Client: The target is an ATPase from Balneolaceae.

Target sequence: MKRQKNRFFKQERTRIYDDNRIDPYREQMKYKEPARCTGCSALFINGRWSWEDTNEAASEALCPACRRIEDHYPAGIVEVGGSFFEDHRFEIMHMVQNIARVESEEHPLERIMNVEDNEESTVVNTTGMHLARRIGHALEQAYDGELDISYDAENYVRVSWSR

Starting minibinder: QTLREYYNNFMLYYTEEFADAYREIRKILKRSAGEGSKEEAYRFLRENSGKLSEEQLEFLILYIESRQ

Predicted starting complex, target first:
Amino acid sequence: MKRQKNRFFKQERTRIYDDNRIDPYREQMKYKEPARCTGCSALFINGRWSWEDTNEAASEALCPACRRIEDHYPAGIVEVGGSFFEDHRFEIMHMVQNIARVESEEHPLERIMNVEDNEESTVVNTTGMHLARRIGHALEQAYDGELDISYDAENYVRVSWSR
Amino acid sequence: QTLREYYNNFMLYYTEEFADAYREIRKILKRSAGEGSKEEAYRFLRENSGKLSEEQLEFLILYIESRQ
């Protein structure tokens, strides 16, 4: 009975995180450790990607983020627009780029893939869903405006912010 | 260089002074359409050029030229 109660709490936490999203690129990770990404030089050791270094010989691999970049298949799509955005474009995008830099320092799989500029909006494609959500929340927190976050059934998060 | 190239590379030359100048130029251009507002925007740029780098000035000149 005590063991079953502990299993229940453990299962509930796991289900909460799993219900947030499962990244199919990360579930296919079967690497011989240590492994080094040939795209970004991140190291896979102890079941995690990091920017740590090692003196040991590492096998070559391609991390989930670099695989998404190669496939042109973002985990997050952030659309930023509106007349306020256009008037403040450079400071807003400077903040977005700084958020991404900070996120990637702790989480190598959370990076900006590319930025697509259109006349009236900008699309920021990310290799991770958390970065996309973080950008959207940061924009709303800093500038108010209208934020929408939705999840596509095909395994990506869509974030739309405008002001 | 083109406007697109400047947009893509802005992190290399970004400063708060640049962002402020861009915002003021947009404000000037929005007050009225046409050559009068462009002349006003060029005047603002000349008066504030000491705060800006060569790349920043080149972008803002191209930007003003691109407006209706």

All structures and binding outcomes here are computed predictions, not measurements.

What happens with glutamine in place of the binder's Asn8?

Consultant: This variant is more likely to bind, by the model, and becomes the best design so far. Asn8, in the first helix, only grazes the target's Asp117. Glutamine carries the same amide on a longer arm but makes no lasting contact, so the contacts don't explain the gain.

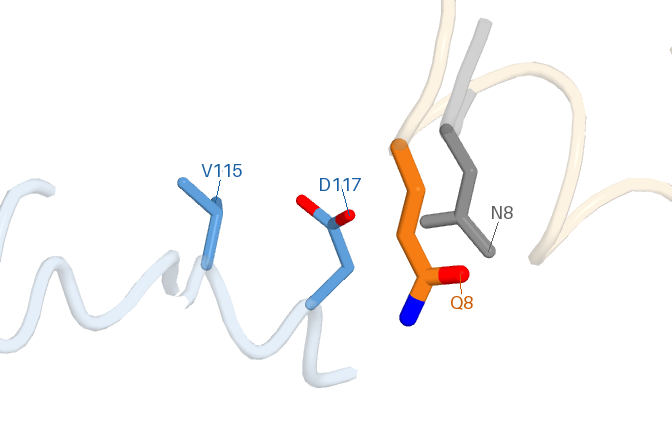
Glutamine (new, orange) in place of Asn8 (old, gray), with target residues Val115 and Asp117 (blue). The close-ups each come from a single predicted structure, whose polar contacts are dashed; the text counts only contacts that most of the models share.

Client: And tyrosine in place of Met11?

Consultant: Predicted binding becomes far less likely, so methionine stays. From the first helix, Met11 rests against the target's His94 and Gln97. Tyrosine instead meets target Phe90, Met93 and Asp117, hydrogen bonding to the aspartate. The binder's Arg23 gains contact with target Asp87, and its Arg67 pairs with target Glu119, but its Phe10 loses the target's Met93, His94 and Gln97. In these surroundings, the losses may outweigh the gains.

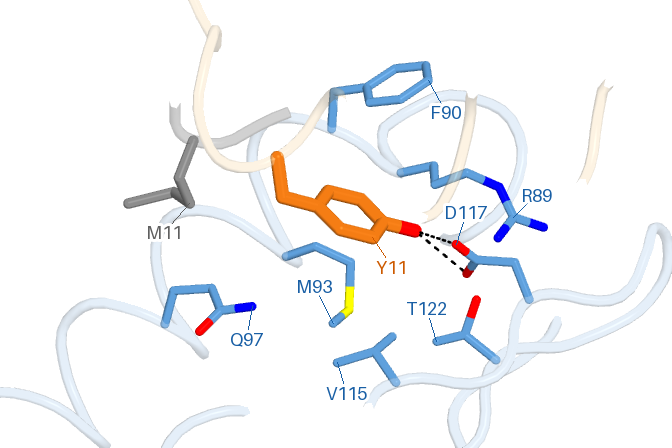
Tyrosine in place of Met11, with target residues including Phe90, Met93, Gln97 and Asp117.

Client: What about tyrosine in place of Phe10?

Consultant: By the model, it is far less likely to bind. Phe10, also in the first helix, nestles against the target's Phe90, Met93, His94 and Gln97, whereas tyrosine keeps only Phe90. The added hydroxyl may be hard to accommodate beside a largely nonpolar patch.

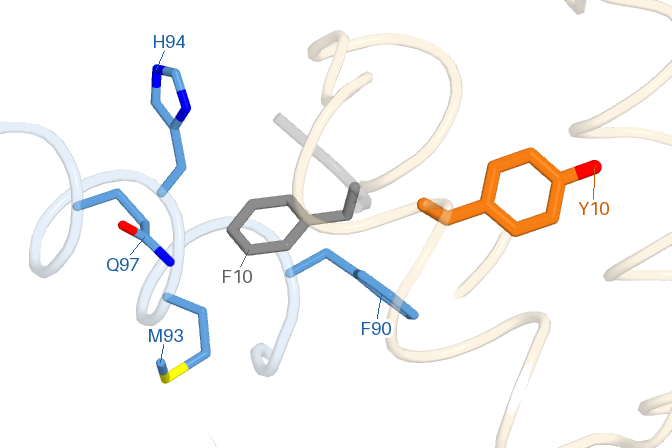
Tyrosine in place of Phe10, with target Phe90, Met93, His94 and Gln97.

Client: How does tyrosine in place of Arg26 fare?

Consultant: The modelled chance of binding falls sharply. Arg26, in the second helix, lies against the target's Glu86 and Asp87, hydrogen bonding to the former's backbone and forming a salt bridge with the latter. The variant has no reliable placement on the target, plausibly because a neutral ring cannot replace a positive charge at this acidic patch.

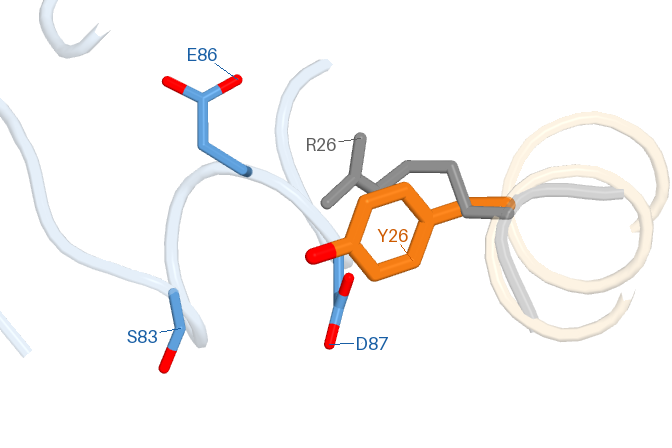
Tyrosine in place of Arg26, overlaid on the earlier pose, with target Ser83, Glu86 and Asp87.

Client: Suppose we combine arginine in place of Tyr7, tyrosine in place of Arg26 and phenylalanine in place of Asn48?

Consultant: That variant is predicted to be far less likely to bind, and its position is uncertain. Tyr7, in the first helix, touches the target's Arg89, Phe90 and Asp117, while Asn48, in the third, has no stable contact. The Arg26 mutation is damaging alone and could be enough, but the others' effects can't be separated.

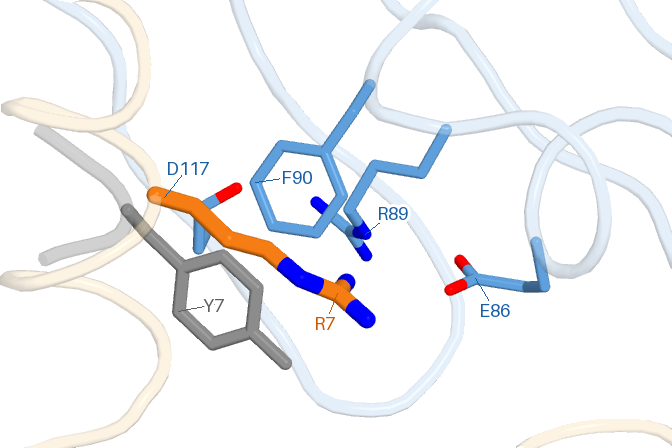
Arginine in place of Tyr7, overlaid on the earlier pose, with target Glu86, Arg89, Phe90 and Asp117.

Client: What about threonine in place of Phe10, isoleucine in place of Met11 and isoleucine in place of Tyr22?

Consultant: Binding is much less likely, by the model, and no dependable complex emerges. Tyr22, in the second helix, leans on the target's Phe90 and hydrogen bonds to the backbone of its Glu86. Stripping aromatic rings from around Phe90 may hurt, though no single mutation can be blamed.

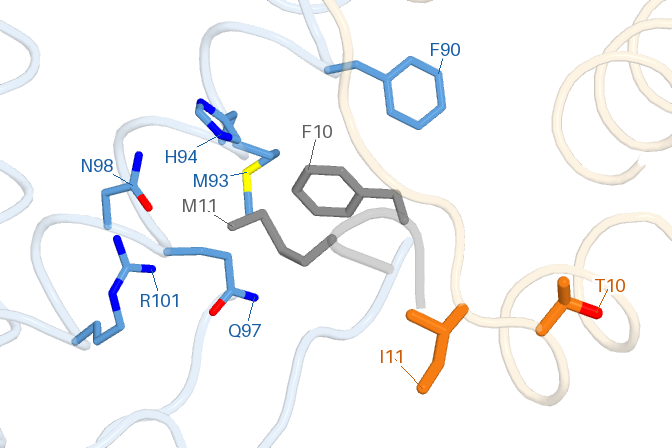
Threonine in place of Phe10 and isoleucine in place of Met11, overlaid on the earlier pose, with target residues including Phe90, Met93, His94 and Gln97.

Client: And tyrosine in place of Met11, valine in place of Tyr22 and phenylalanine in place of Arg26?

Consultant: Together they make predicted binding far less likely, leaving the binder's placement unresolved. Valine and phenylalanine side chains cannot hydrogen bond to the target's Glu86 backbone or pair with its Asp87. That may contribute, but Tyr11 alone is also unfavorable in this design.

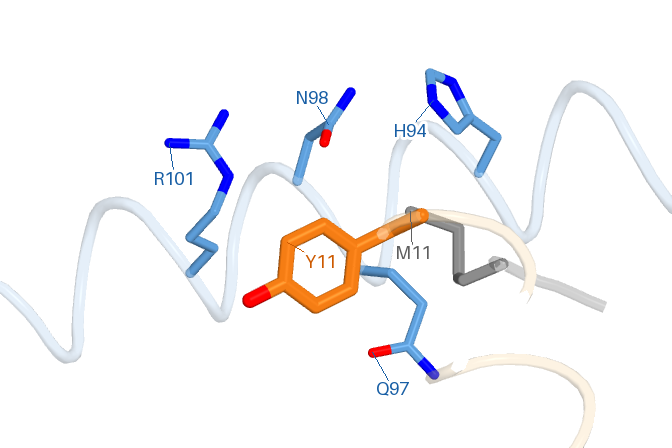
Tyrosine in place of Met11, with target His94, Gln97, Asn98 and Arg101.

Client: What does leucine in place of Tyr13 do?

Consultant: It makes binding less likely in the model. Tyr13, in the loop after the first helix, has no persistent target contact. Leucine reaches the target's Phe90, but the binder's Phe10 loses touch with target His94. An added hydrophobic contact may not pay if it disturbs a neighbor.

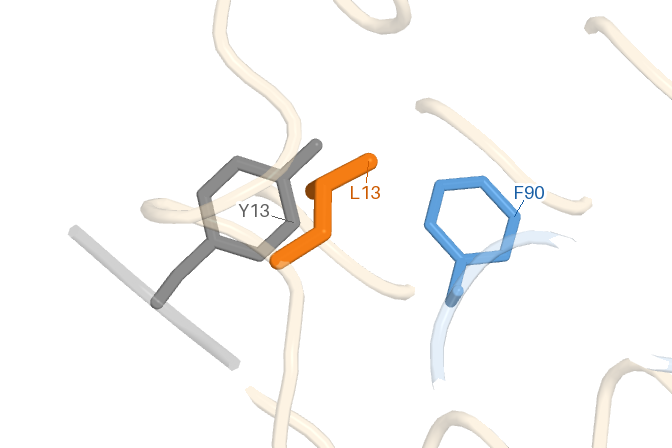
Leucine in place of Tyr13, with target Phe90.

Client: And serine in place of Met11?

Consultant: The model rates this variant less likely to bind. Methionine's long, flexible side chain reaches the target's His94 and Gln97. Serine holds no contact there, probably because it is too short.

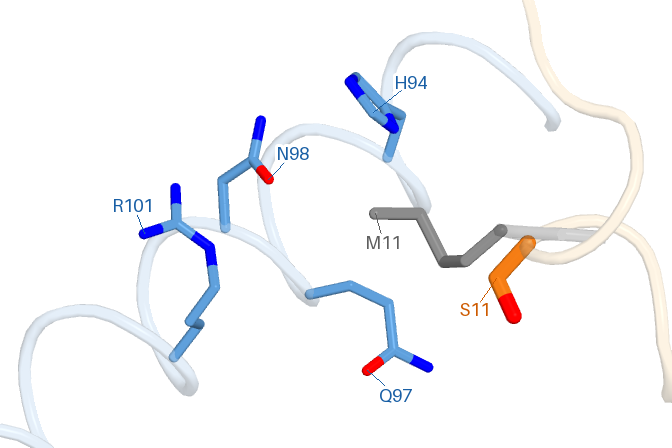
Serine in place of Met11, with target His94, Gln97, Asn98 and Arg101.

Client: How about glutamine in place of Arg23?

Consultant: The predicted likelihood of binding drops steeply. Arg23, in the second helix, lies against the target's His88 and forms a salt bridge with its Glu91. Glutamine is polar but uncharged, and the variant finds no convincing fit, suggesting that arginine's charge or reach matters.

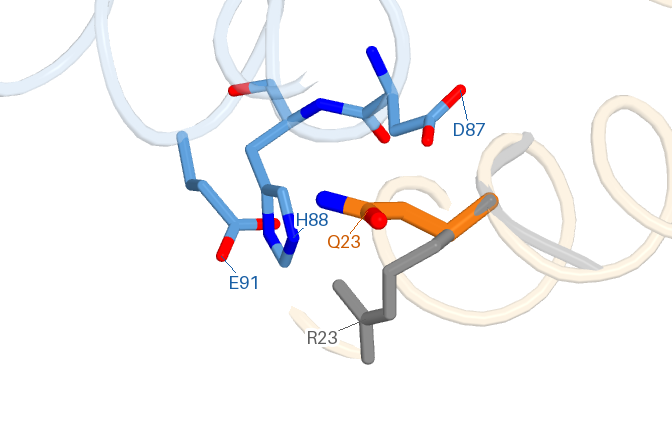
Glutamine in place of Arg23, overlaid on the earlier pose, with target Asp87, His88 and Glu91.

Client: What happens with isoleucine in place of Phe18?

Consultant: It is far less likely to bind, by the model. Either side chain touches the target's Phe90 from the second helix. With isoleucine, however, binder Tyr7 loses target Phe90 and binder Tyr14 loses target Glu91. A side chain that branches next to the backbone may unsettle the surrounding packing.

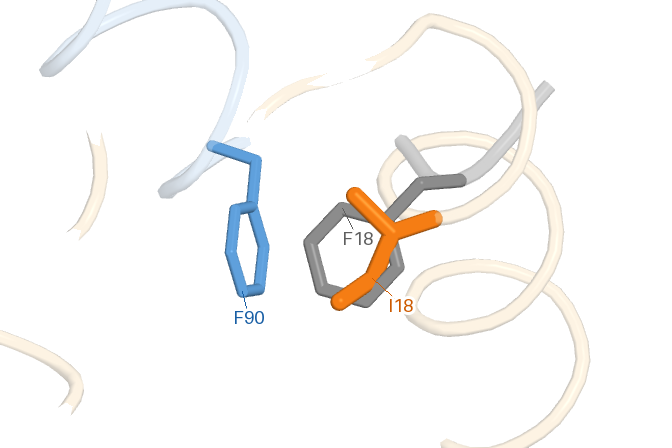
Isoleucine in place of Phe18, with target Phe90.

Client: And glutamate in place of Arg23?

Consultant: Here the computed chance of binding is much lower, with no trustworthy arrangement of the complex. Glutamate puts a negative charge where arginine pairs with the target's Glu91. Repulsion is plausible, but neutral glutamine also fares badly, so losing arginine may be enough.

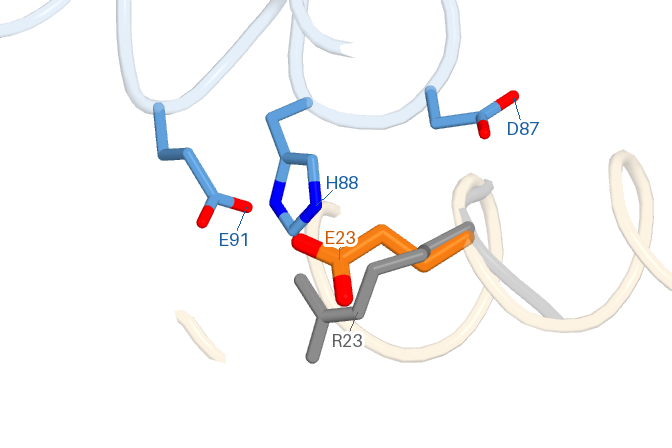
Glutamate in place of Arg23, overlaid on the earlier pose, with target Asp87, His88 and Glu91.

Client: What about leucine in place of Phe10, aspartate in place of Glu17 and isoleucine in place of Phe18?

Consultant: The model finds this combination far less likely to bind and cannot place it reliably. Glu17, in the second helix, has no regular target contact, while both phenylalanines touch the target's Phe90. Ile18 is harmful by itself; what the other mutations add is unclear.

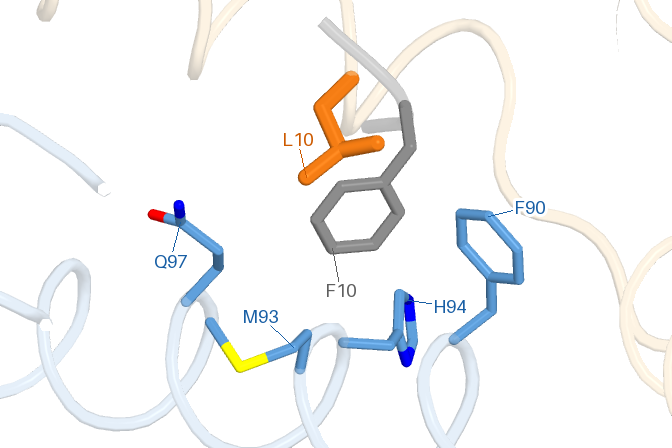
Leucine in place of Phe10, overlaid on the earlier pose, with target Phe90, Met93, His94 and Gln97.

Client: And arginine in place of Tyr7, tyrosine in place of Met11 and phenylalanine in place of Leu12?

Consultant: This variant is more likely to bind, by the model, and these first-helix mutations join Gln8 in the best design so far. Arg7 keeps tyrosine's contacts with the target's Arg89, Phe90 and Asp117, despite the nearby positive charge of Arg89. Tyr11 trades methionine's packing on target His94 and Gln97 for Arg89, Phe90, Met93 and Asp117. It also hydrogen bonds to Arg89 and Asp117 and makes a backbone hydrogen bond to His94. Phe12 reaches target Gln97, whereas leucine has no steady partner.

Nearby, the binder's Gln8 now touches target Val115 and hydrogen bonds to its backbone and to target Asp117. The binder's Phe10 again gives up target Met93, His94 and Gln97. Since Tyr11 alone fares poorly, its value seems to depend on its neighbors, and no mutation gets sole credit.

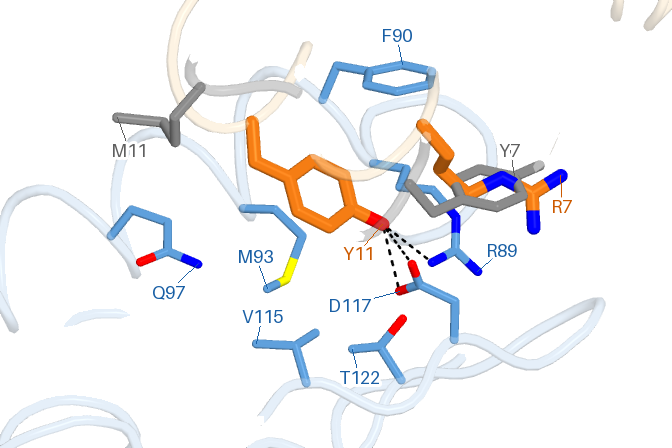
Tyrosine in place of Met11 and arginine in place of Tyr7, with target residues including Arg89, Phe90, Met93 and Asp117.

Client: What does asparagine in place of Tyr13 do?

Consultant: It raises the predicted likelihood of binding, making this the best design so far. Neither residue holds onto the target from this loop position. The binder's Arg26 gains a salt bridge with target Glu120, but the contacts don't show how the mutation brings that about.

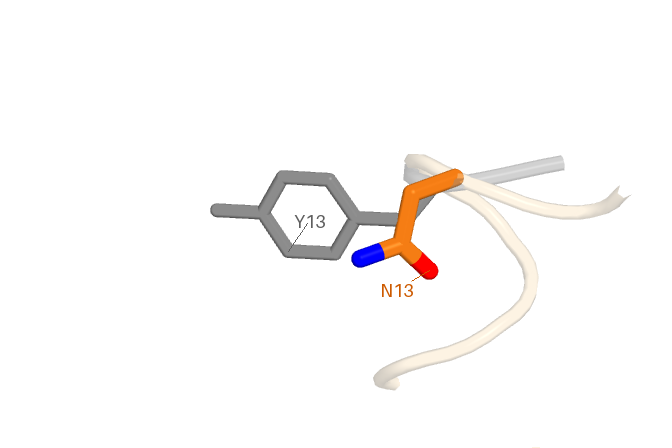
Asparagine in place of Tyr13, with no target residue near enough to draw.

Client: How about alanine in place of Tyr14?

Consultant: Modelled binding becomes far less likely, and the binder has no well-defined position. From the same loop, Tyr14 spreads across the target's Phe90, Glu91 and His94. Alanine's methyl group probably cannot cover that surface.

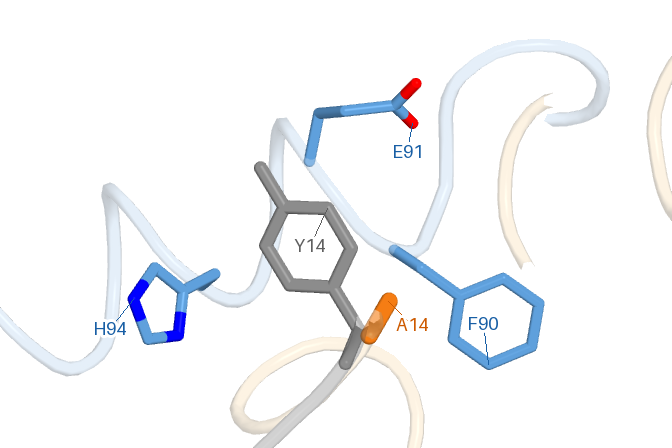
Alanine in place of Tyr14, overlaid on the earlier pose, with target Phe90, Glu91 and His94.

Client: And leucine in place of Phe18?

Consultant: The variant is about as likely to bind, by the model, so Phe18 stays. Leucine preserves the contact with target Phe90, suggesting that a ring is not essential here. Its shape may suit the site better than isoleucine's, although those mutations are made in different designs.

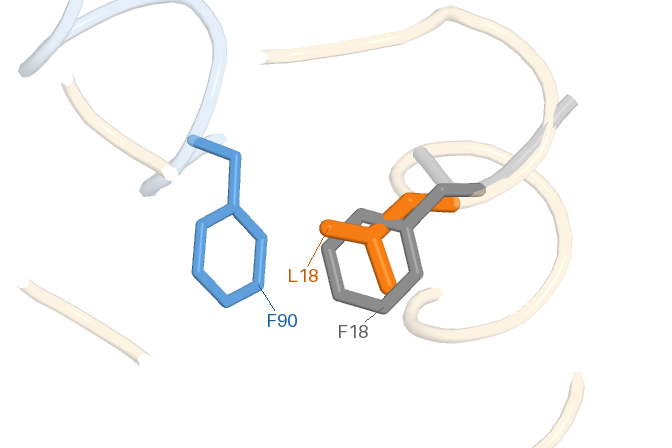
Leucine in place of Phe18, with target Phe90.

Client: What about tyrosine in place of Phe10 in this design?

Consultant: The prediction is that it is far less likely to bind. Phe10 now touches only the target's Phe90, and so does tyrosine, so the contacts leave the drop unexplained. A cost for burying the hydroxyl would fit both this result and the earlier one.

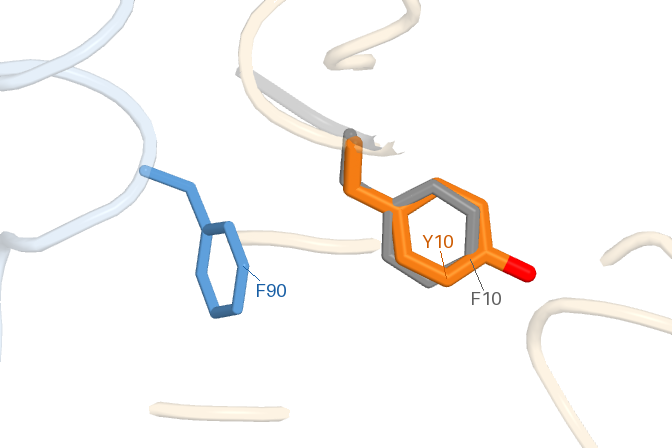
Tyrosine in place of Phe10, with target Phe90.

Client: Which design comes out best overall?

Consultant: The one carrying Arg7, Gln8, Tyr11, Phe12 and Asn13. By the model, it is far more likely to bind than the starting design, and its interface is predicted with confidence.

Final sequence: QTLREYRQNFYFNYTEEFADAYREIRKILKRSAGEGSKEEAYRFLRENSGKLSEEQLEFLILYIESRQ

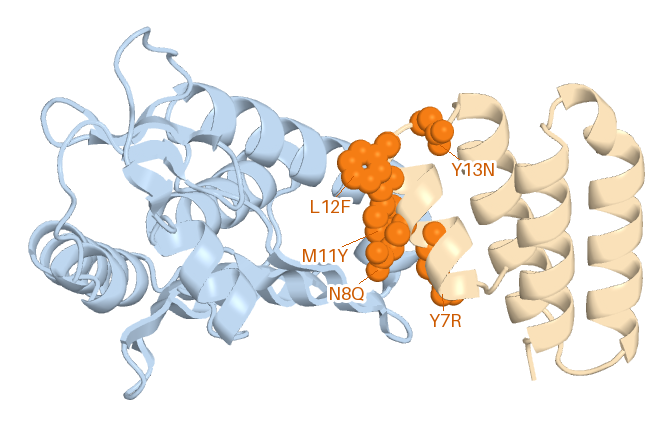
The final complex, with the target pale blue, the binder pale orange and side chains that differ from the start as orange spheres.

Client: So what does this target want from a binder?

Consultant: The predictions favor a hydrophobic cluster around the target's Phe90, supplied by the binder's Phe10, Tyr11, Tyr14, Phe18, Tyr22 and Phe59. They prefer phenylalanine to tyrosine at position 10 and a broad ring to alanine at 14. Position 18 accepts leucine in the final design, whereas isoleucine fares badly in an earlier one.

They also favor positive side chains facing the target's acidic residues. Binder Arg23 pairs with target Glu91, Arg26 with Asp87 and Glu120, Lys30 with Asp87, and Arg67 with Glu119. The evidence is strongest for keeping arginine at 23 and 26, where every replacement tried sharply lowers predicted binding.

Along the first helix, the model favors Arg7, Tyr11 and Phe12 as a set, with Gln8 and Tyr11 hydrogen bonding to the target's Asp117. At binder position 13, it prefers small, polar asparagine. The predictions argue against leucine there, against serine at 11, and against introducing Tyr11 without its accompanying mutations.